# Side-chain choices for a minibinder against a Leptospira sulfur carrier

The target is the sulfur carrier subunit of molybdopterin synthase from Leptospira, or possibly one domain of it. Its site is a stretch of β-strands with adjoining loops and a little helix, where hydrophobic side chains lie among polar and charged ones.

Target sequence: MVVQILFFAAMKDYFPSQDRLELSESTNVRSLRETLAERKPEASSLLSLSRFAVNQTVVNDDHILQEGVVIAVLPPSSGG

The binder is a 74-residue miniprotein that meets this site with helices 2 and 3.

Starting sequence: NPRMDKALKKAKKAFKRLLKAPKSKKAKDRFLDRLNDYAEAIPDADAQGENTTEAYIKLIKLGIGFYAVFDANQ

Modelled complex:
């Protein structure tokens, strides 16, 4: 299964702004978050605080990913 | 939210330019920069208690459009 990812804000310190990632079948957002943290452990804390948006909404970690889905990874604001 | 509105307008303009020059790295990079500006504004508005549901919808729609253009060169 291949997903299409956009990384924003501080995520771009650790990942390219756009990327494609091959995942196992029947993968959820939790597994994607863990996969990204395994590839860049120094981003683990920021990933744990980040929102994942798919299908035109923010989703929780139990959300099942579909083939070819576009995912936006949004870290929390730097504060006001 | 003026910040989100301005950033969204710029991102839509950059996407229209990307549609006219879909193989241009410059147009692609400019669009991604403008989309990032929009994406950065959403958590701030959400933290202020604004309803950001529509903002996430528009963000993902632009992301889908970007990858459609990207895939058109397969």
């Amino acid at each position: 299964m291949v997903v299409q990812i956009l990384f924003f804000a501080a995520m771009k310190d650790y990942f390219p702004s756009q990327d494609r990632l091959e995942l196992s079948e029947s993968t959820n957002v939790r597994s994607l978050r863990e996969t990204l943290a395994e590839r860049k452990p120094e981003a683990s804390s920021l990933l744990s605080l980040s929102r994942f948006a798919v299908n035109q909404t923010v989703v929780n970690d139990d959300h099942i990913l579909q083939e070819g889905v576009v995912i936006a990874v949004l870290p929390p604001s730097s504060g006001g | 939210n003026p910040r989100m509105d301005k950033a969204l307008k710029k991102a839509k303009k950059a996407f229209k330019r990307l549609l006219k020059a879909p193989k241009s790295k410059k147009a692609k990079d400019r669009f991604l920069d403008r989309l990032n500006d929009y994406a950065e504004a959403i958590p701030d508005a959400d933290a202020q208690g604004e309803n950001t549901t529509e903002a996430y919808i528009k963000l993902i729609k632009l992301g889908i459009g970007f990858y459609a253009v990207f895939d058109a060169n397969q």

All structures and binding outcomes here are computational estimates, and none has been measured. Each candidate is made from, and compared with, the template, meaning the best design so far.

## Helix 2 and the binder's C-terminal region

What does P43→E do in helix 2?

Prediction: The candidate comes out about level with the template, which stays unchanged. Proline rests against target S77, whereas glutamate forms a salt bridge with target R51 and touches target L74. Binder L59 meanwhile loses its contact with that leucine, so gains and losses may cancel.

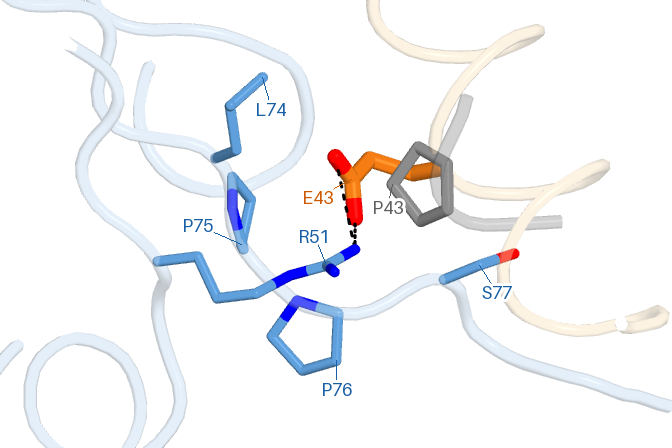
P43→E near target R51, L74 and S77, with the old side chain gray, the new one orange and target residues blue. Throughout, dashed lines are the polar contacts of just the one model drawn; only those that persist from model to model count as bonds in the text.

Does Q74→E, at the binder's C-terminus, make a difference?

Prediction: The result is roughly a tie, and the mutation is not kept. Neither glutamine nor glutamate holds a steady contact with the target, so the added charge appears to have no partner.

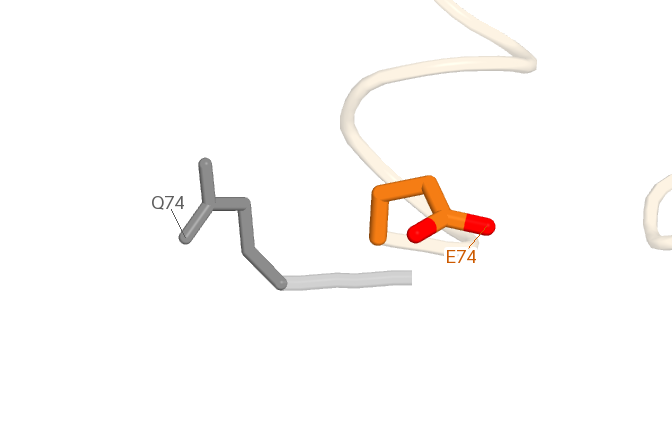
Q74→E, with the old binder laid onto the new pose and no target residue near enough to draw.

How do I57→A and Y67→F fare together in helix 3?

Prediction: The pair comes out ahead and becomes the template. Alanine touches target Q56, as isoleucine did. Phenylalanine gives up tyrosine's hydrogen bonds to the backbone of target I5 and D19, but stays against target Q4, L6 and V70 and adds Q18. The ring therefore seems more important than its hydroxyl, although neither mutation can be credited alone.

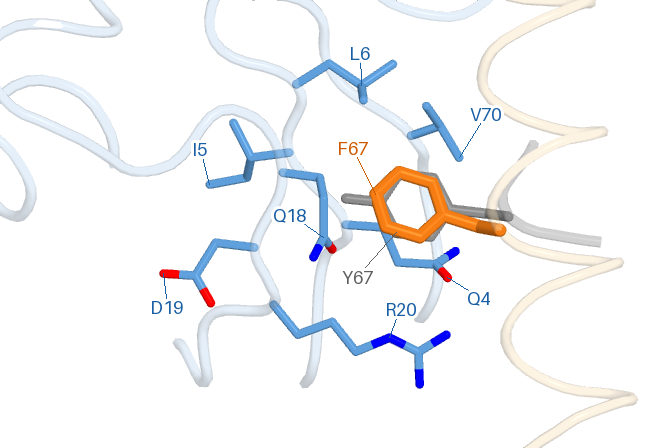
Y67→F among target Q4, I5, L6, Q18, D19 and V70.

What follows from F67→S at the same helix 3 position?

Prediction: Serine falls far behind, so F67 stays. It makes a hydrogen bond to target Q4 but loses the ring's packing against target L6, Q18 and V70. A new contact between binder I60 and target Q56 does not compensate. A small polar side chain probably leaves this largely hydrophobic patch poorly covered.

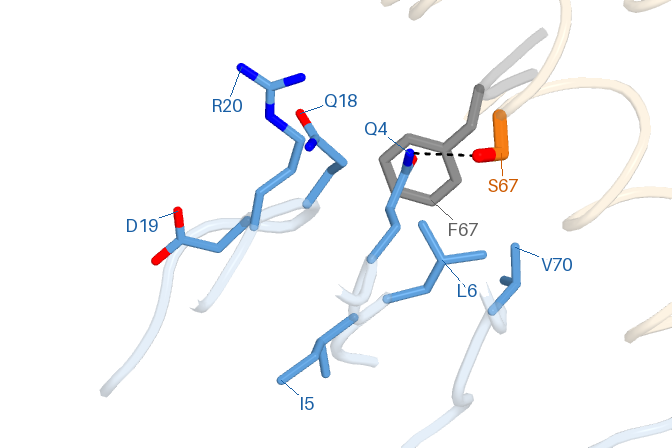
F67→S beside target Q4, L6, Q18 and V70.

## Around target R51 and L74

How does P43→I in helix 2 compare?

Prediction: Isoleucine puts the candidate ahead and is carried forward. It keeps proline's contact with target S77 and also reaches target L74. Elsewhere, binder N36 gains target K12 and binder L59 loses target L74. Glutamate also reached that leucine without benefit, which suggests that the hydrophobic character of the contact matters more than simply removing proline from a helix.

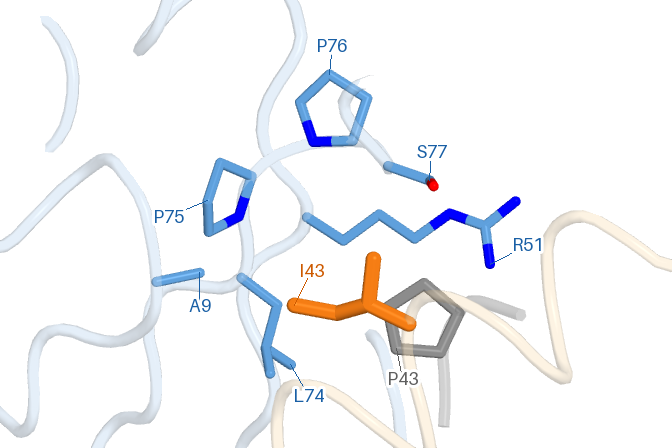
P43→I beside target L74, P75, P76 and S77.

What is the effect of Y56→V in helix 3?

Prediction: This candidate comes out ahead and takes over as the template. Tyrosine hydrogen-bonds to target R51 and lies against target V58 and L74. Valine instead touches target T57, while binder I43 gains target P75. The smaller side chain may let the neighboring surfaces settle together more comfortably.

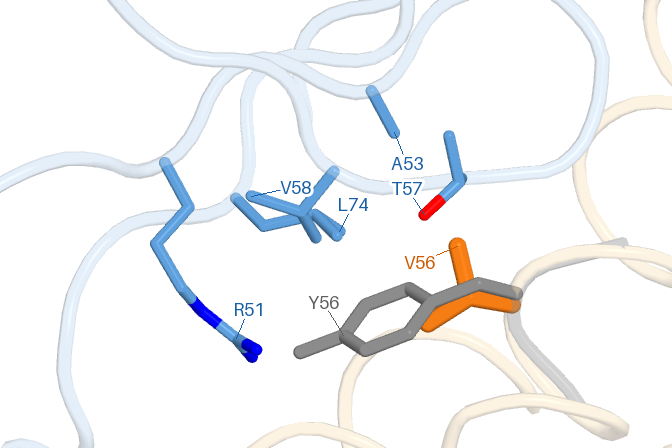
Y56→V near target R51, T57, V58 and L74.

Where does I43→W, in helix 2, leave the design?

Prediction: It lands far behind, and I43 is retained. Isoleucine lies along the target from L74 through S77. Tryptophan keeps most of that stretch, touches target R51 and hydrogen-bonds to the backbone of target L49, but loses target S77. Binder N36 and F70 also lose target K12 and R20, respectively. The bulky ring may shift the whole binder, outweighing its local gains.

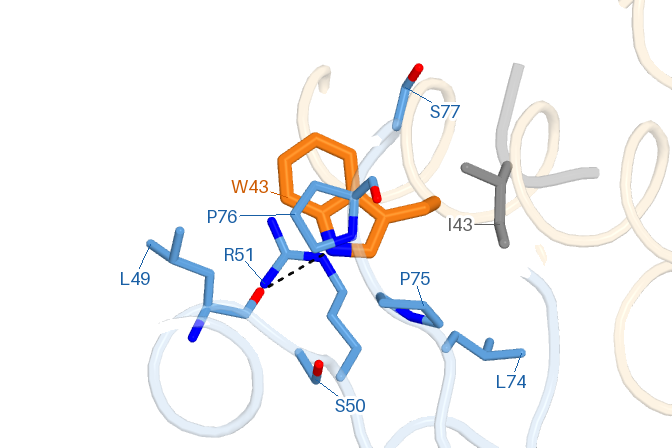
I43→W with target L49, R51 and L74 through S77.

What happens with V56→D in helix 3?

Prediction: Aspartate comes out behind, so the template keeps valine. The contact with target T57 gives way to a salt bridge with target R51, and binder L59 regains target L74. Stripping water from a carboxylate may cost more than the bridge returns. Both tyrosine and aspartate engage that arginine, and both trail valine.

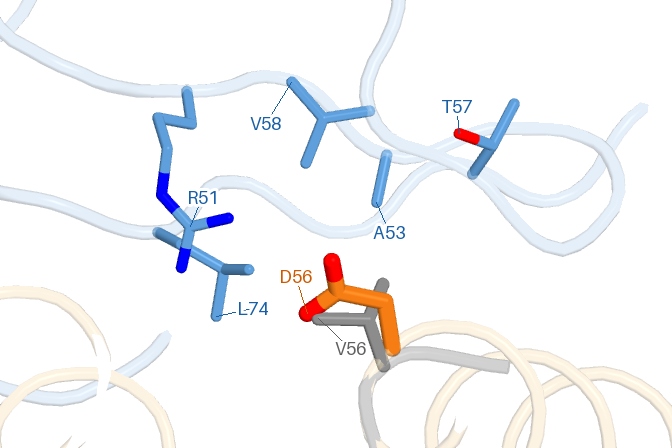
V56→D near target R51, T57 and L74.

## Around target F8 and A53

How does the helix 2 pair L32→M and L35→F perform?

Prediction: The candidate finishes far behind and is set aside. Binder L32 only grazes target L6, S17 and Q18, while methionine settles against that serine. Phenylalanine keeps binder L35's contact with target F8 and adds target L6, but binder N36 loses its hold on target F8. Crowding around the target's ring is plausible, though the mutations' effects cannot be separated.

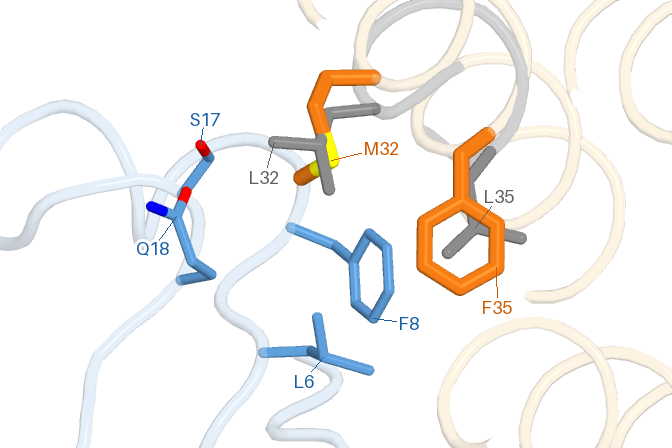
L32→M and L35→F facing target L6, F8, S17 and Q18.

What does I60→G do in helix 3?

Prediction: Glycine comes out ahead and joins the template. Isoleucine's contacts with target A53 and A72 disappear, and glycine only brushes target N55 and Q56. Its neighbors adjust: binder A57 trades packing for a backbone hydrogen bond with target Q56, binder V56 moves from target T57 to V58, and binder I64 gains target N55. Glycine usually destabilizes a helix, but removing bulk here may permit a closer fit.

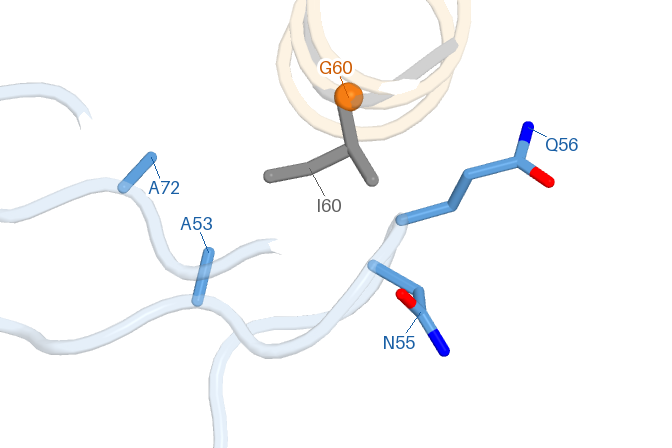
I60→G opposite target A53, N55, Q56 and A72.

How does the design respond to N36→W in helix 2?

Prediction: It drops far behind, and asparagine stays. Both side chains touch target F8 and K12, but tryptophan lacks the hydrogen bond to the backbone of target A9. The backbone hydrogen bond between binder A57 and target Q56 also goes. Asparagine's compact amide probably helps position the binder in a way the large ring cannot.

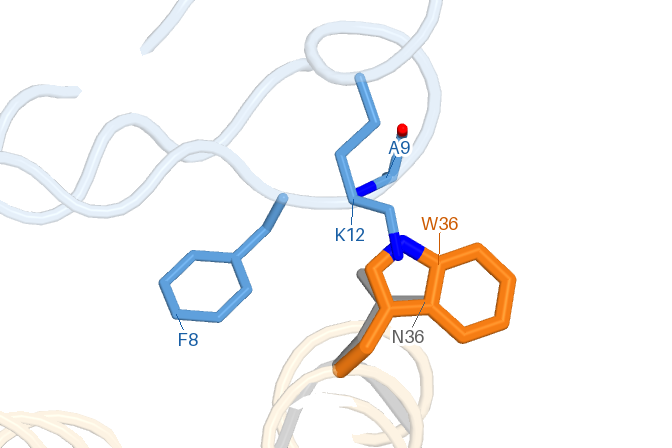
N36→W beside target F8, A9 and K12.

What comes of combining D44→W in helix 2 with G63→M in helix 3?

Prediction: The combination comes out behind and is not adopted. Tryptophan loses aspartate's hydrogen bond to target S77 and finds no lasting partner. Where glycine scarcely reaches the target, methionine meets target L6, F8, V70, I71 and A72. Other contacts appear, including a hydrogen bond from binder K28 to target Q18, but binder F67 loses target I5, and binder F70 and D71 both lose target R20. Either mutation could be responsible, and added contacts evidently do not guarantee a better prediction.

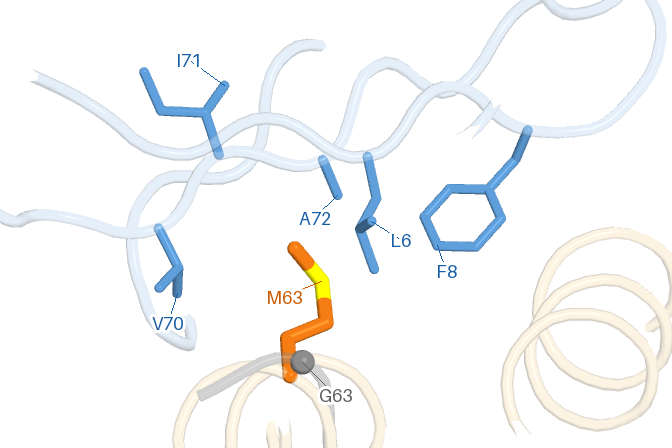
G63→M among target L6, F8, V70, I71 and A72.

What do L35→P and A47→M do together in helix 2?

Prediction: They leave the candidate far behind, and neither is kept. In the template, L35 lies against target F8 and A47 skims target S77. The candidate cannot be placed reliably on the target, so its contacts are unknown. Proline may disrupt the helix at this point, but it is not tested alone.

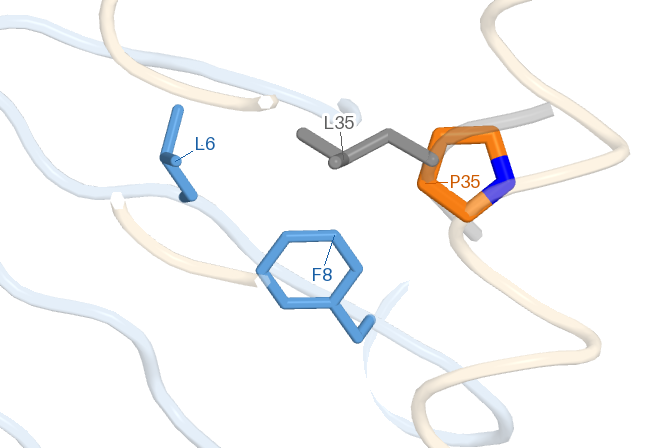
L35→P near target L6 and F8.

## Across the site, from target R51 to R20

Does T52→V, in the loop before helix 3, change the picture?

Prediction: The two designs come out about even, and threonine stays. It only grazes target R51, and valine makes no steady contact. Binder D46 loses its packing against that arginine with little apparent consequence.

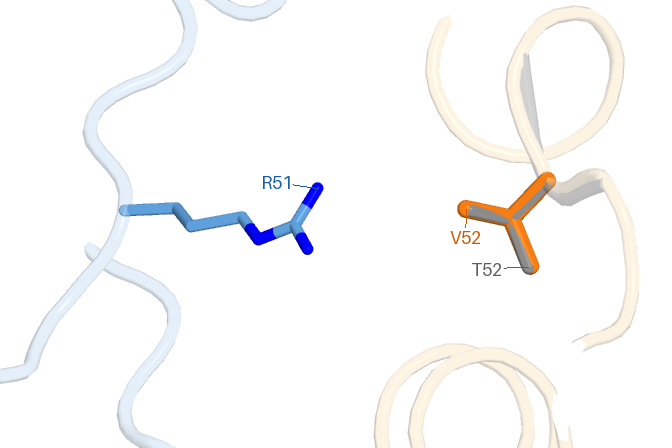
T52→V near target R51.

How do N36→I in helix 2 and V56→T in helix 3 fare?

Prediction: This pair ends far behind, leaving the template unchanged. The template's N36 touches target F8 and K12 and bonds to the backbone of target A9, while its V56 meets target V58. No trustworthy arrangement emerges for the candidate. Isoleucine cannot make asparagine's side-chain hydrogen bond, an explanation consistent with N36→W, but the more polar threonine may also contribute.

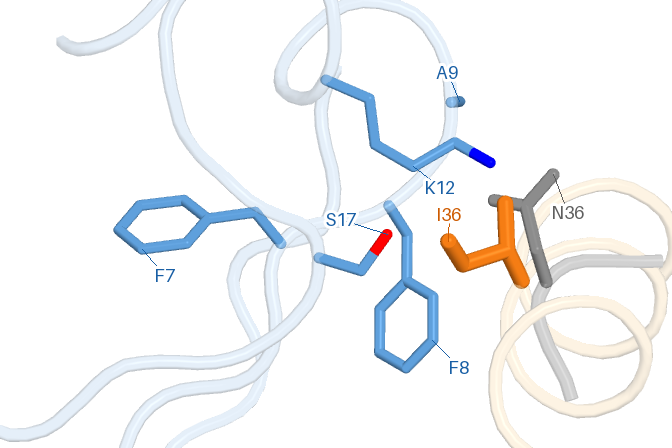
N36→I, laid onto the earlier design's pose, near target F8, A9 and K12.

What results from D46→Q in helix 2 with D71→H in helix 3?

Prediction: The candidate is about level and is not carried forward. The aspartates' salt bridges to target R51 and R20 both vanish. Glutamine still touches target R51, and histidine contacts and hydrogen-bonds to target Q4. Binder F67 and F70 also lose target I5 and R20, respectively. The bridges may contribute little, or the new contacts may offset their loss.

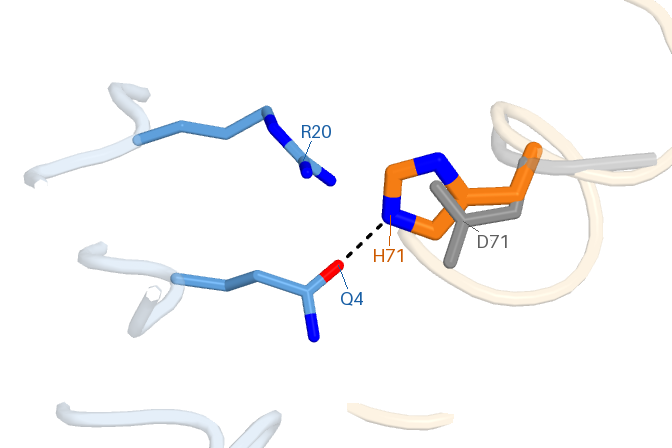
D71→H with target Q4 and R20.

Where do F66→Y and F70→L, both in helix 3, place the candidate?

Prediction: It comes out ahead and becomes the template. Tyrosine lies against target Q18 just as phenylalanine did. Binder F70 rested on target R20, whereas leucine only brushes target Q18 and R20. These contacts do not explain the gain, and neither mutation is isolated.

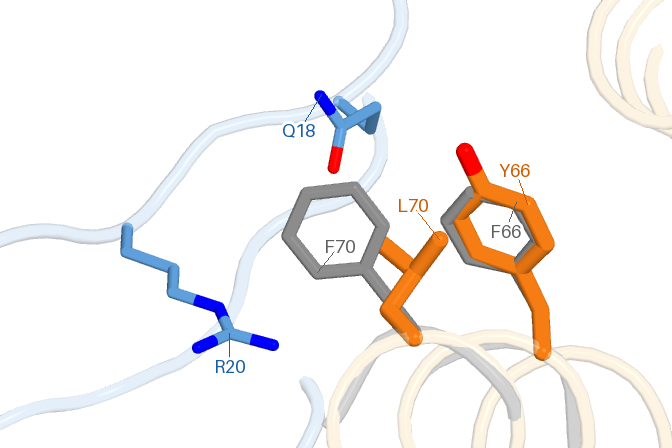
F66→Y and F70→L beside target Q18 and R20.

## The whole interface

The best design overall carries P43→I, Y56→V, I57→A, I60→G, F66→Y, Y67→F and F70→L. It comes out far ahead of the start in the prediction, and its interface is modelled with confidence.

Final sequence: NPRMDKALKKAKKAFKRLLKAPKSKKAKDRFLDRLNDYAEAIIDADAQGENTTEAVAKLGKLGIGYFAVLDANQ

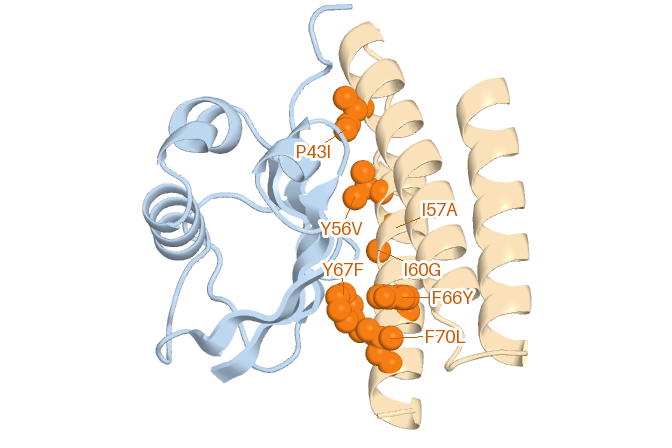
The final complex, with the target pale blue, the binder pale orange and side chains that differ from the start as orange spheres.

On binder helix 2, the predictions favor L35 and A39 against target F8, with N36 alongside to hydrogen-bond to the backbone of target A9. Binder position 43 does best with a medium-sized hydrophobic side chain, isoleucine, along target L74 through S77.

On helix 3, they favor a phenylalanine ring at 67 over target L6 and V70, a compact nonpolar valine at 56 and glycine at 60. Binder L59 and I64 supply further contact with target F8 and V70. Binder A57, Y66 and L70 are supported only as members of paired mutations. Binder D44 keeps its hydrogen bond to target S77, while the salt bridges from binder D46 and D71 appear replaceable.

The predictions argue against tryptophan at binder 36 or 43, serine at 67 and aspartate at 56. Paired mutations also suggest caution about replacing binder L35 or adding bulk at 44 and 63. Overall, this target is predicted to prefer well-fitted nonpolar side chains and a hydrogen bond to its A9 backbone over extra bulk or extra salt bridges.